# Side-chain replacements in a minibinder against leucine-responsive regulatory protein

The binder covered a surface of bacterial leucine-responsive regulatory protein formed by a helix, a neighbouring strand and the loop between them, where hydrophobic side chains lay among charged ones. All structures and outcomes described here were model predictions, and experiments might show otherwise.

Target sequence: MKKAKPSLSLDTFDLAILRILQQDATVPQRLIGESVGLSAPAVQRRIKRMQNDGVIASQVAVLEPGYVGLPLTIVAEVELKTESGGRIDEVKAEFLQAEEIQQCYYVTGETDFILILLVSDMAEYEAVTQRLFFGNENIRKFKTFVAMDRTKTSTCVNI

Starting binder sequence: HRRRALAAAVFRNRFPGAREIREAFGAPEASITVTFNDDETVTLDLEYTTGEVRTYVVDLRELPQ

Structure prediction before any mutation:
Amino acid sequence: MKKAKPSLSLDTFDLAILRILQQDATVPQRLIGESVGLSAPAVQRRIKRMQNDGVIASQVAVLEPGYVGLPLTIVAEVELKTESGGRIDEVKAEFLQAEEIQQCYYVTGETDFILILLVSDMAEYEAVTQRLFFGNENIRKFKTFVAMDRTKTSTCVNI
Amino acid sequence: HRRRALAAAVFRNRFPGAREIREAFGAPEASITVTFNDDETVTLDLEYTTGEVRTYVVDLRELPQ
């Protein structure tokens, strides 16, 4: 299995610490140190640096959407009428503000955006389409896929 | 304005094919593509997992308020 290689800002100890944290961020730093061959203070300093540098982007709970009233995952492909820089930025800002959109990718190819939405039911999705797609004159086309299964949705980065 | 009238027409069965489109929004066996054409018409394409495709064209200028 291919693993991430050290960079100018990350060494093999940093990567080993990150692998542990991605599996369970509550592991005490002493135990991390025993696993990677560092003292607890050395682990602490490296973690703090990686947080300050933005390598560790956040530490948050990961939820199962179905247990919090959002069992429906929708994939939407969206194509714009015009892609001039200012018009694209307006659409990005609108999508960024929409709480129903979990992920938004500005992509290459025939479509402009791929959206992942989490909603309670199709009525909620209908309301989202009215607000974001039917209500926006710059939308040329959108295509809706209802996810039959959330087969793999990990945020894990293979390092 | 008129795009919102289309959404309401779909969900209130106000044109031929509206019920089928509404049911397809919730159906895993169908995908729906909505295309806003330059001539104020909207093309609604339903593609089923069977390979069947149904296409409806709605003129936004003719929708009720």
């Amino acid at each position: 299995m291919k693993k991430a290689k050290p960079s100018l800002s990350l060494d093999t100890f940093d990567l080993a610490i990150l692998r542990i944290l991605q599996q369970d961020a509550t592991v005490p730093q002493r135990l991390i140190g025993e696993s990677v061959g560092l003292s607890a203070p050395a682990v602490q300093r490296r973690i703090k640096r990686m947080q300050n540098d933005g390598v560790i982007a956040s530490q948050v709970a990961v939820l199962e959407p179905g247990y919090v009233g959002l069992p429906l995952t929708i994939v939407a492909e969206v194509e714009l009428k015009t892609e001039s820089g200012g018009r694209i930025d307006e659409v990005k800002a609108e999508f960024l503000q929409a709480e129903e959109i979990q992920q938004c990718y500005y992509v290459t190819g025939e479509t402009d955006f791929i959206l992942i939405l989490l909603v309670s039911d199709m009525a909620e999705y209908e309301a989202v389409t009215q607000r974001l797609f039917f209500g926006n004159e710059n939308i040329r086309k959108f295509k809706t896929f209802v996810a039959m299964d959330r087969t793999k949705t990990s945020t894990c980065v293979n390092i | 304005h008129r795009r919102r009238a289309l959404a309401a027409a779909v969900f209130r069965n106000r044109f031929p094919g509206a019920r089928e489109i509404r049911e397809a929004f919730g159906a895993p066996e169908a995908s729906i593509t909505v295309t806003f054409n330059d001539d104020e018409t909207v093309t609604l394409d339903l593609e089923y997992t069977t390979g069947e495709v149904r296409t409806y064209v709605v003129d936004l200028r003719e929708l009720p308020q």

The 65-residue binder paired its first strand with the target strand, through backbone hydrogen bonds from Ile32, Val34 and Phe36 to target Thr144, Phe142 and Arg140, respectively. Its first two helices rested against the target helix. Each variant was compared with its parent, the best design at that point.

(1) The variant with R3I and F11Y scored below the starting design. In the parent's first helix, Arg3 formed a salt bridge with target Glu137 and hydrogen bonds to the backbone of Asn136 and Ile139, while binder Phe11 lay against target Glu126. The variant could not be placed reliably, and the effects of the two replacements could not be separated.

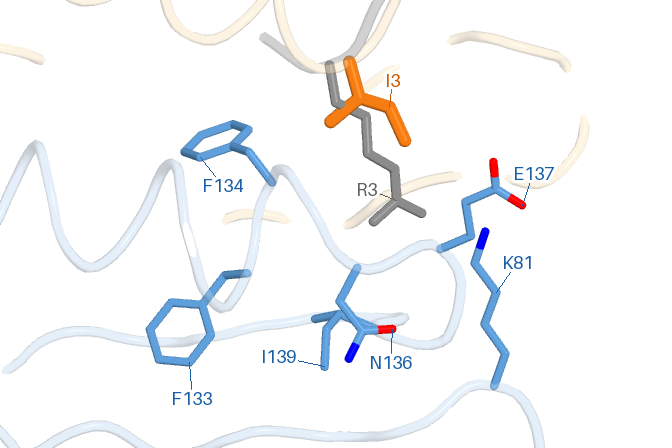
R3I (old side chain gray, new orange) is shown with target residues in blue, including Phe134, Asn136, Glu137 and Ile139. Each close-up shows one of several predicted models, with close polar atoms joined by dashes; some don't hold up in repeat predictions, and the text doesn't count them.

(2) Together, R3V and V34K were predicted to impair binding greatly. Val34, on the binder strand, had rested against target Phe134 and Phe142. No dependable pose emerged for the variant. A charged lysine would plausibly be costly beside these aromatic rings, although its effect was not isolated.

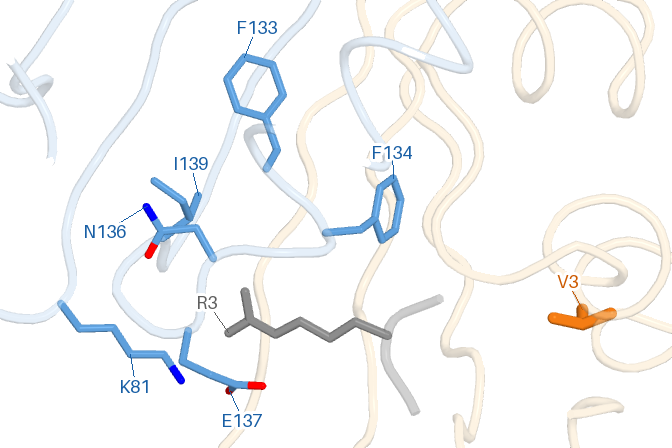
R3V is overlaid on the parent's pose near target Phe134, Asn136 and Glu137.

(3) R3D alone scored about level with the parent and was not kept. Aspartate made no lasting target contact, and binder Thr33 lost its contact with target Lys141. Arginine's interactions therefore seemed to give little net benefit, perhaps because it also lay near the positive charge of target Lys81.

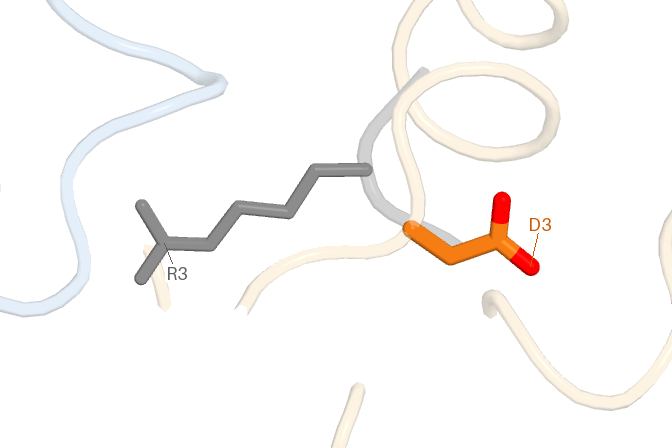
R3D is shown with the parent binder overlaid on the variant's pose.

(4) V34W left predicted binding essentially unchanged, and valine stayed. Tryptophan preserved the contacts with target Phe134 and Phe142, including the backbone hydrogen bond to the latter. Binder Phe25 gained contact with target Glu126, while binder Leu6 lost target Phe134. The site apparently accepted a larger hydrophobic group without profiting from it.

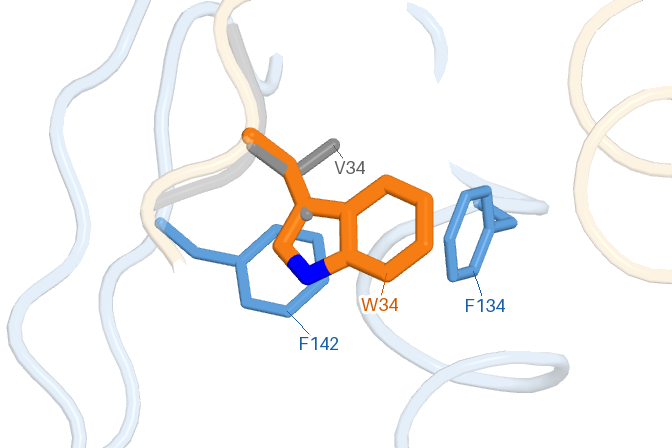
V34W is shown with target Phe134 and Phe142.

(5) P28A came out ahead in the prediction and was carried forward. In the binder loop preceding the strand, proline had touched target Met148, whereas alanine met Val146. A small, less constrained residue may have let the loop settle more favorably. The gain came although binder Arg3 lost its salt bridge to target Glu137.

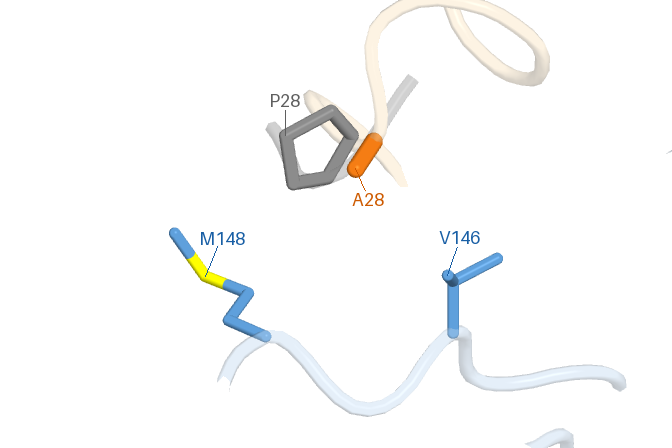
P28A is shown with target Val146 and Met148.

(6) For S31H, the predicted effect was negative. Ser31, on the binder strand, lay against target Phe145; histidine kept that contact and also reached Lys143. The added contact did not explain the decline, though the ring may have been too bulky for this end of the paired strands.

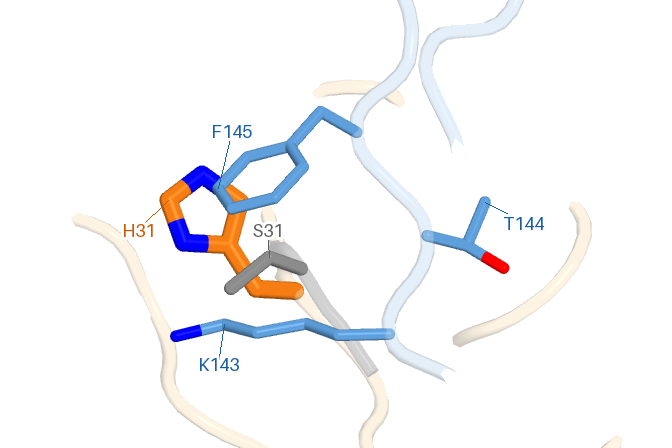
S31H is shown with target Lys143, Thr144 and Phe145.

(7) The T35W variant was predicted to bind worse. Both side chains at this strand position touched target Lys141, but nearby binder Thr33 no longer did so in the variant. The indole may have disturbed that packing, and it also replaced a β-branched residue well suited to strands.

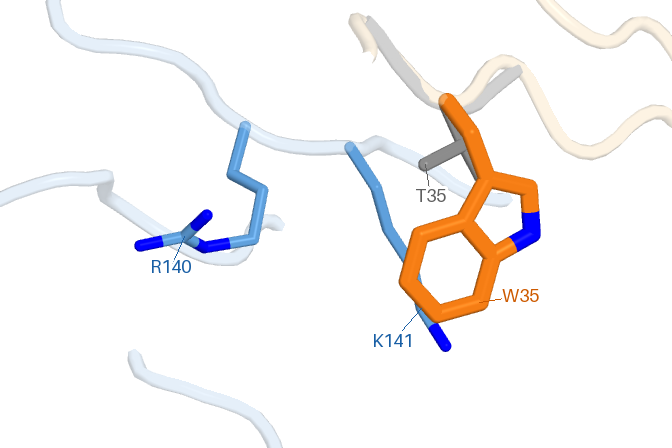
T35W is shown with target Arg140 and Lys141.

(8) S31W scored below the parent. Serine had contacted target Phe145, but the variant's placement was too uncertain for new contacts to be assigned. As with histidine, excess bulk was a possible cause.

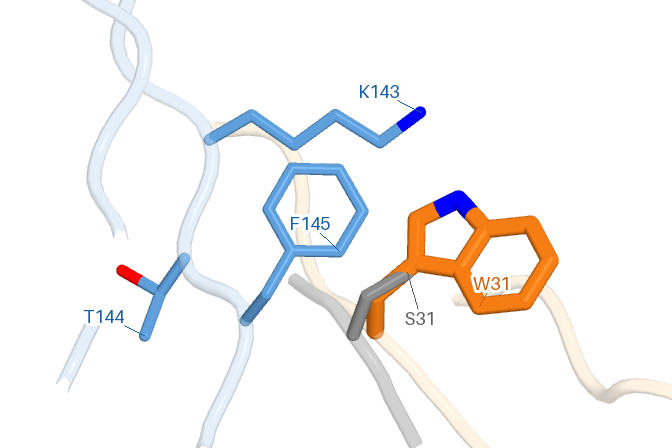
S31W is shown with target Lys143, Thr144 and Phe145.

(9) F25L was predicted to improve binding and entered the parent. In the binder's second helix, phenylalanine had contacted target Met122 and Tyr125, of which leucine retained only Met122. The salt bridge between binder Arg3 and target Glu137 also returned. The smaller aliphatic side chain may have fitted more easily against the target helix.

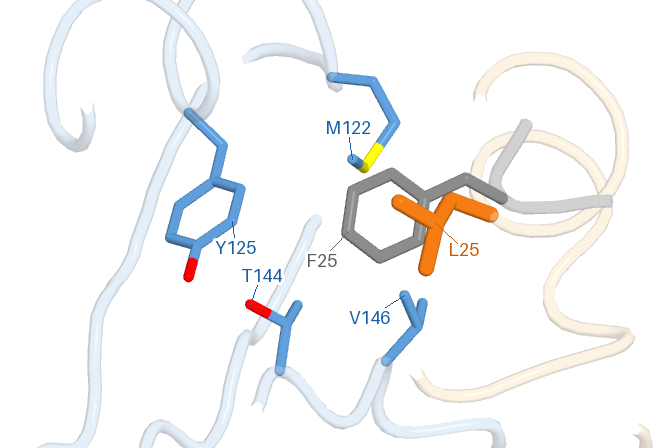
F25L is shown with target Met122, Tyr125, Thr144 and Val146.

(10) The predicted effect of F11V was about neutral, and it was not adopted. Where phenylalanine had leaned on target Glu126, valine only grazed Glu126 and Gln130. This suggested that the aromatic ring contributed little against that polar patch.

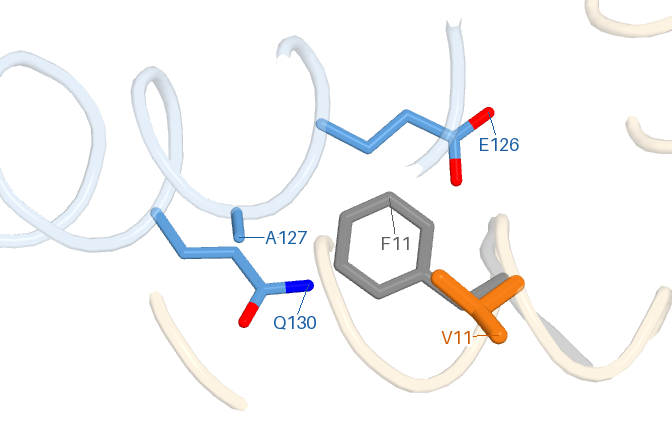
F11V is shown with target Glu126, Ala127 and Gln130.

(11) S31E came out behind in the prediction. Glutamate kept the contact with target Phe145 and formed a salt bridge with Lys143, but the bridge from binder Asp38 to target Arg140 disappeared. Even a complementary charge apparently failed to compensate for enlarging the serine.

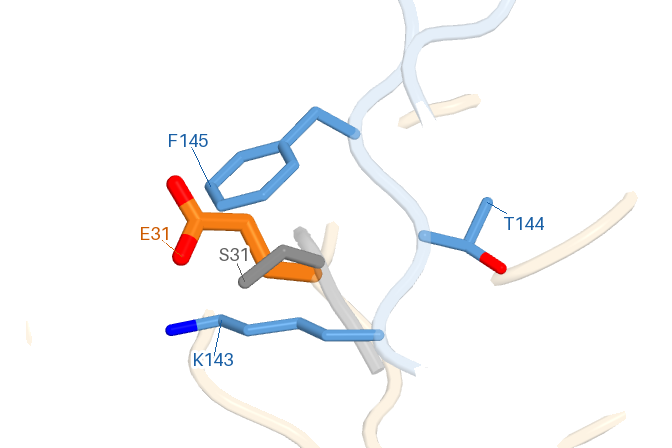
S31E is shown with target Lys143, Thr144 and Phe145.

(12) F11K was predicted to impair binding. Despite its opposite charge, lysine merely brushed target Glu126 and formed no salt bridge, and binder Asp38 lost its bridge to target Arg140. Since valine had been tolerated, removal of the ring alone was an unlikely explanation.

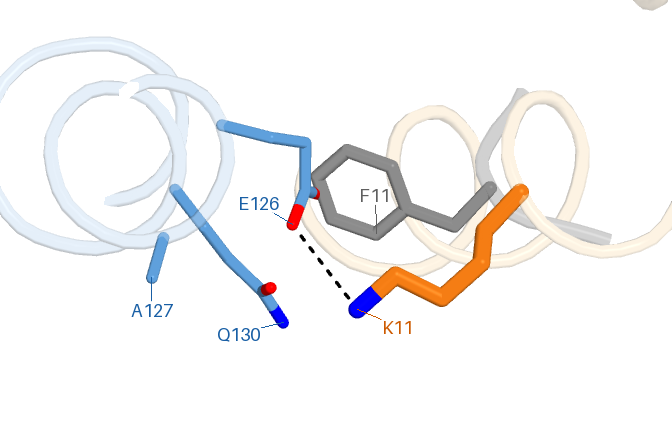
F11K is shown with target Glu126, Ala127 and Gln130.

(13) With A28I, the binder scored below its parent. Alanine and isoleucine both touched target Val146, so the contacts offered no explanation. Together with the earlier proline, the result suggested that this loop position preferred a small side chain.

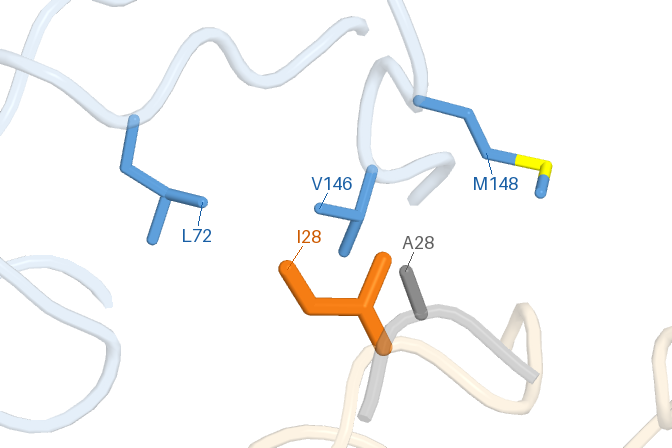
A28I is shown with target Leu72, Val146 and Met148.

(14) A7L had a negative predicted effect. Ala7, in the binder's first helix, sat against target Gln130 and Phe134. Leucine additionally reached target Glu126, but binder Val34 lost contact with target Phe134. The larger side chain may have acted as a wedge between the helices, loosening the neighbouring hydrophobic packing.

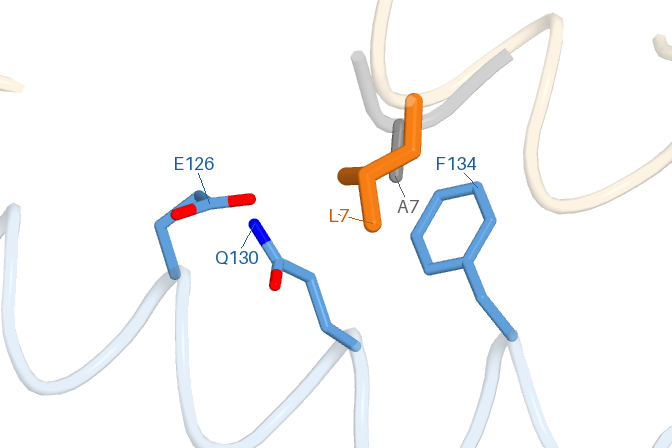
A7L is shown with target Glu126, Gln130 and Phe134.

(15) The V10L variant was predicted to bind better and became the parent. Neither residue at this first-helix position contacted the target consistently, so the effect was presumably indirect. Leucine favors helices more than valine does, and it may also have improved packing within the binder.

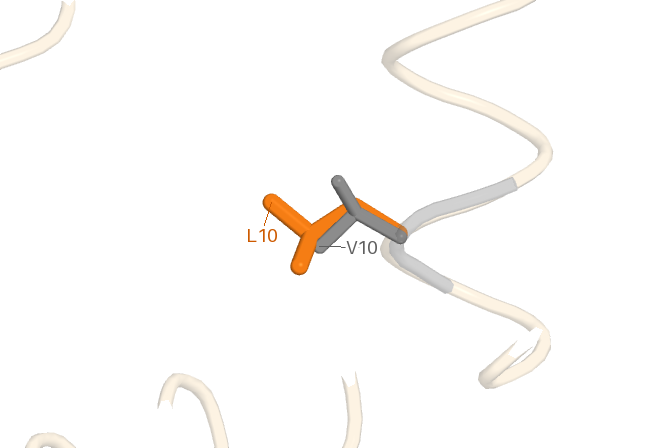
V10L is shown with no target residue close enough to be drawn.

(16) S31F scored far below the parent. Phenylalanine contacted target Phe145 just as serine had, leaving the size of the loss unexplained. Histidine, tryptophan, glutamate and phenylalanine had all fared worse than serine, which pointed to size as their shared liability.

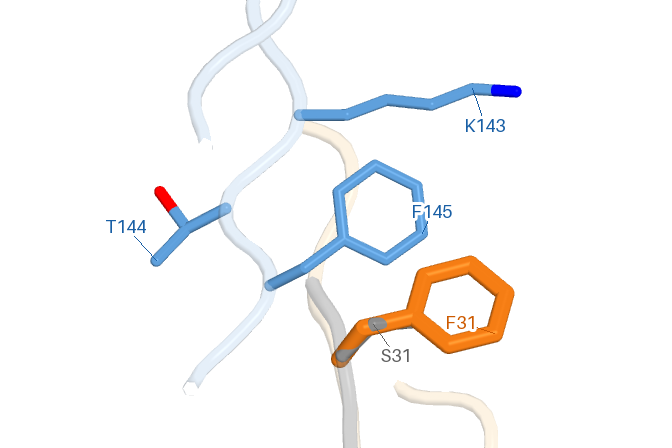
S31F is shown with target Lys143, Thr144 and Phe145.

(17) The combination of A7G and F11R came out ahead in the prediction, and both were kept. Gly7 only skimmed target Gln130 and Phe134, where alanine had packed. Arg11 contacted target Glu126, whereas this parent's Phe11 had also reached Gln130. Binder Arg4 gained a backbone hydrogen bond with target Gln130 and contact with Gly135. Glycine may have allowed the helix a closer approach, and arginine may have suited the acidic Glu126, but neither could be credited separately.

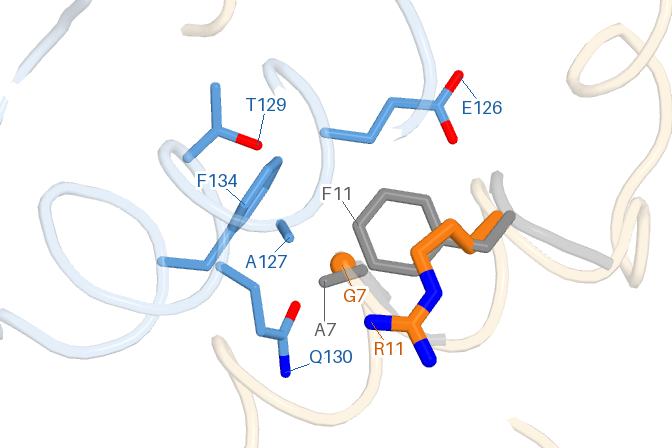
A7G and F11R are shown with target residues including Glu126, Gln130 and Phe134.

(18) G26A scored above the parent and was retained. In the binder's second helix, glycine had scarcely reached target Met122, whereas alanine rested against it. The added methyl group probably filled a small hydrophobic gap and may also have steadied the helix.

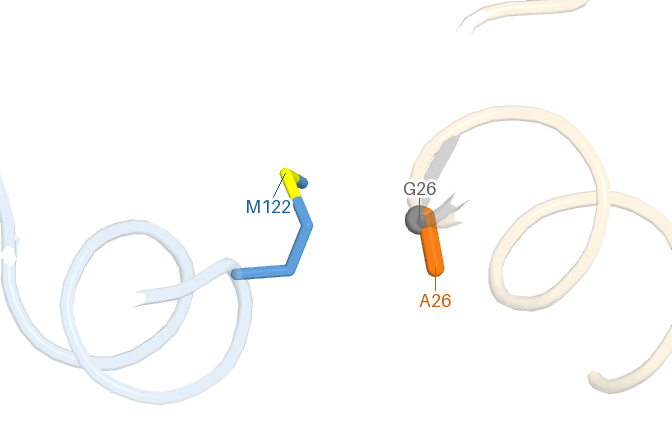
G26A is shown with target Met122.

Variant 18 was the best design overall. It combined A7G, V10L, F11R, F25L, G26A and P28A, had a confidently modelled interface, and was predicted to bind far better than the starting design.

Final binder sequence: HRRRALGAALRRNRFPGAREIREALAAAEASITVTFNDDETVTLDLEYTTGEVRTYVVDLRELPQ

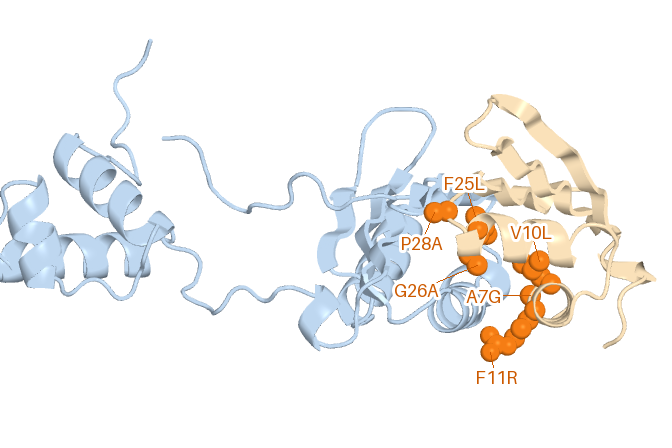
The final complex is shown with the target pale blue, the binder pale orange and side chains differing from the start as orange spheres.

Overall, the predictions favored a binder that paired Ile32, Val34 and Phe36 with the target strand and surrounded target Phe134 with hydrophobic side chains from positions 6, 34 and 36. Binder position 34 accepted valine or tryptophan, whereas lysine, tested only alongside another replacement, appeared unsuitable. A second hydrophobic patch, target Met122 and Val146, was best served by modest aliphatic groups: binder Leu25, Ala26 and Ala28. Binder Arg3 and Arg22 formed salt bridges with target Glu137 and Glu126, respectively, although Arg3 had been replaceable in the starting design.

In the binder's first helix, the predictions favored leucine at position 10 and glycine at 7 combined with arginine at 11, while lysine at 11 was unfavorable. The main thing to avoid was added bulk where a small residue already met the target: leucine at 7, isoleucine at 28, tryptophan at 35 and every tested replacement of Ser31 were predicted to impair binding, even when they added contacts.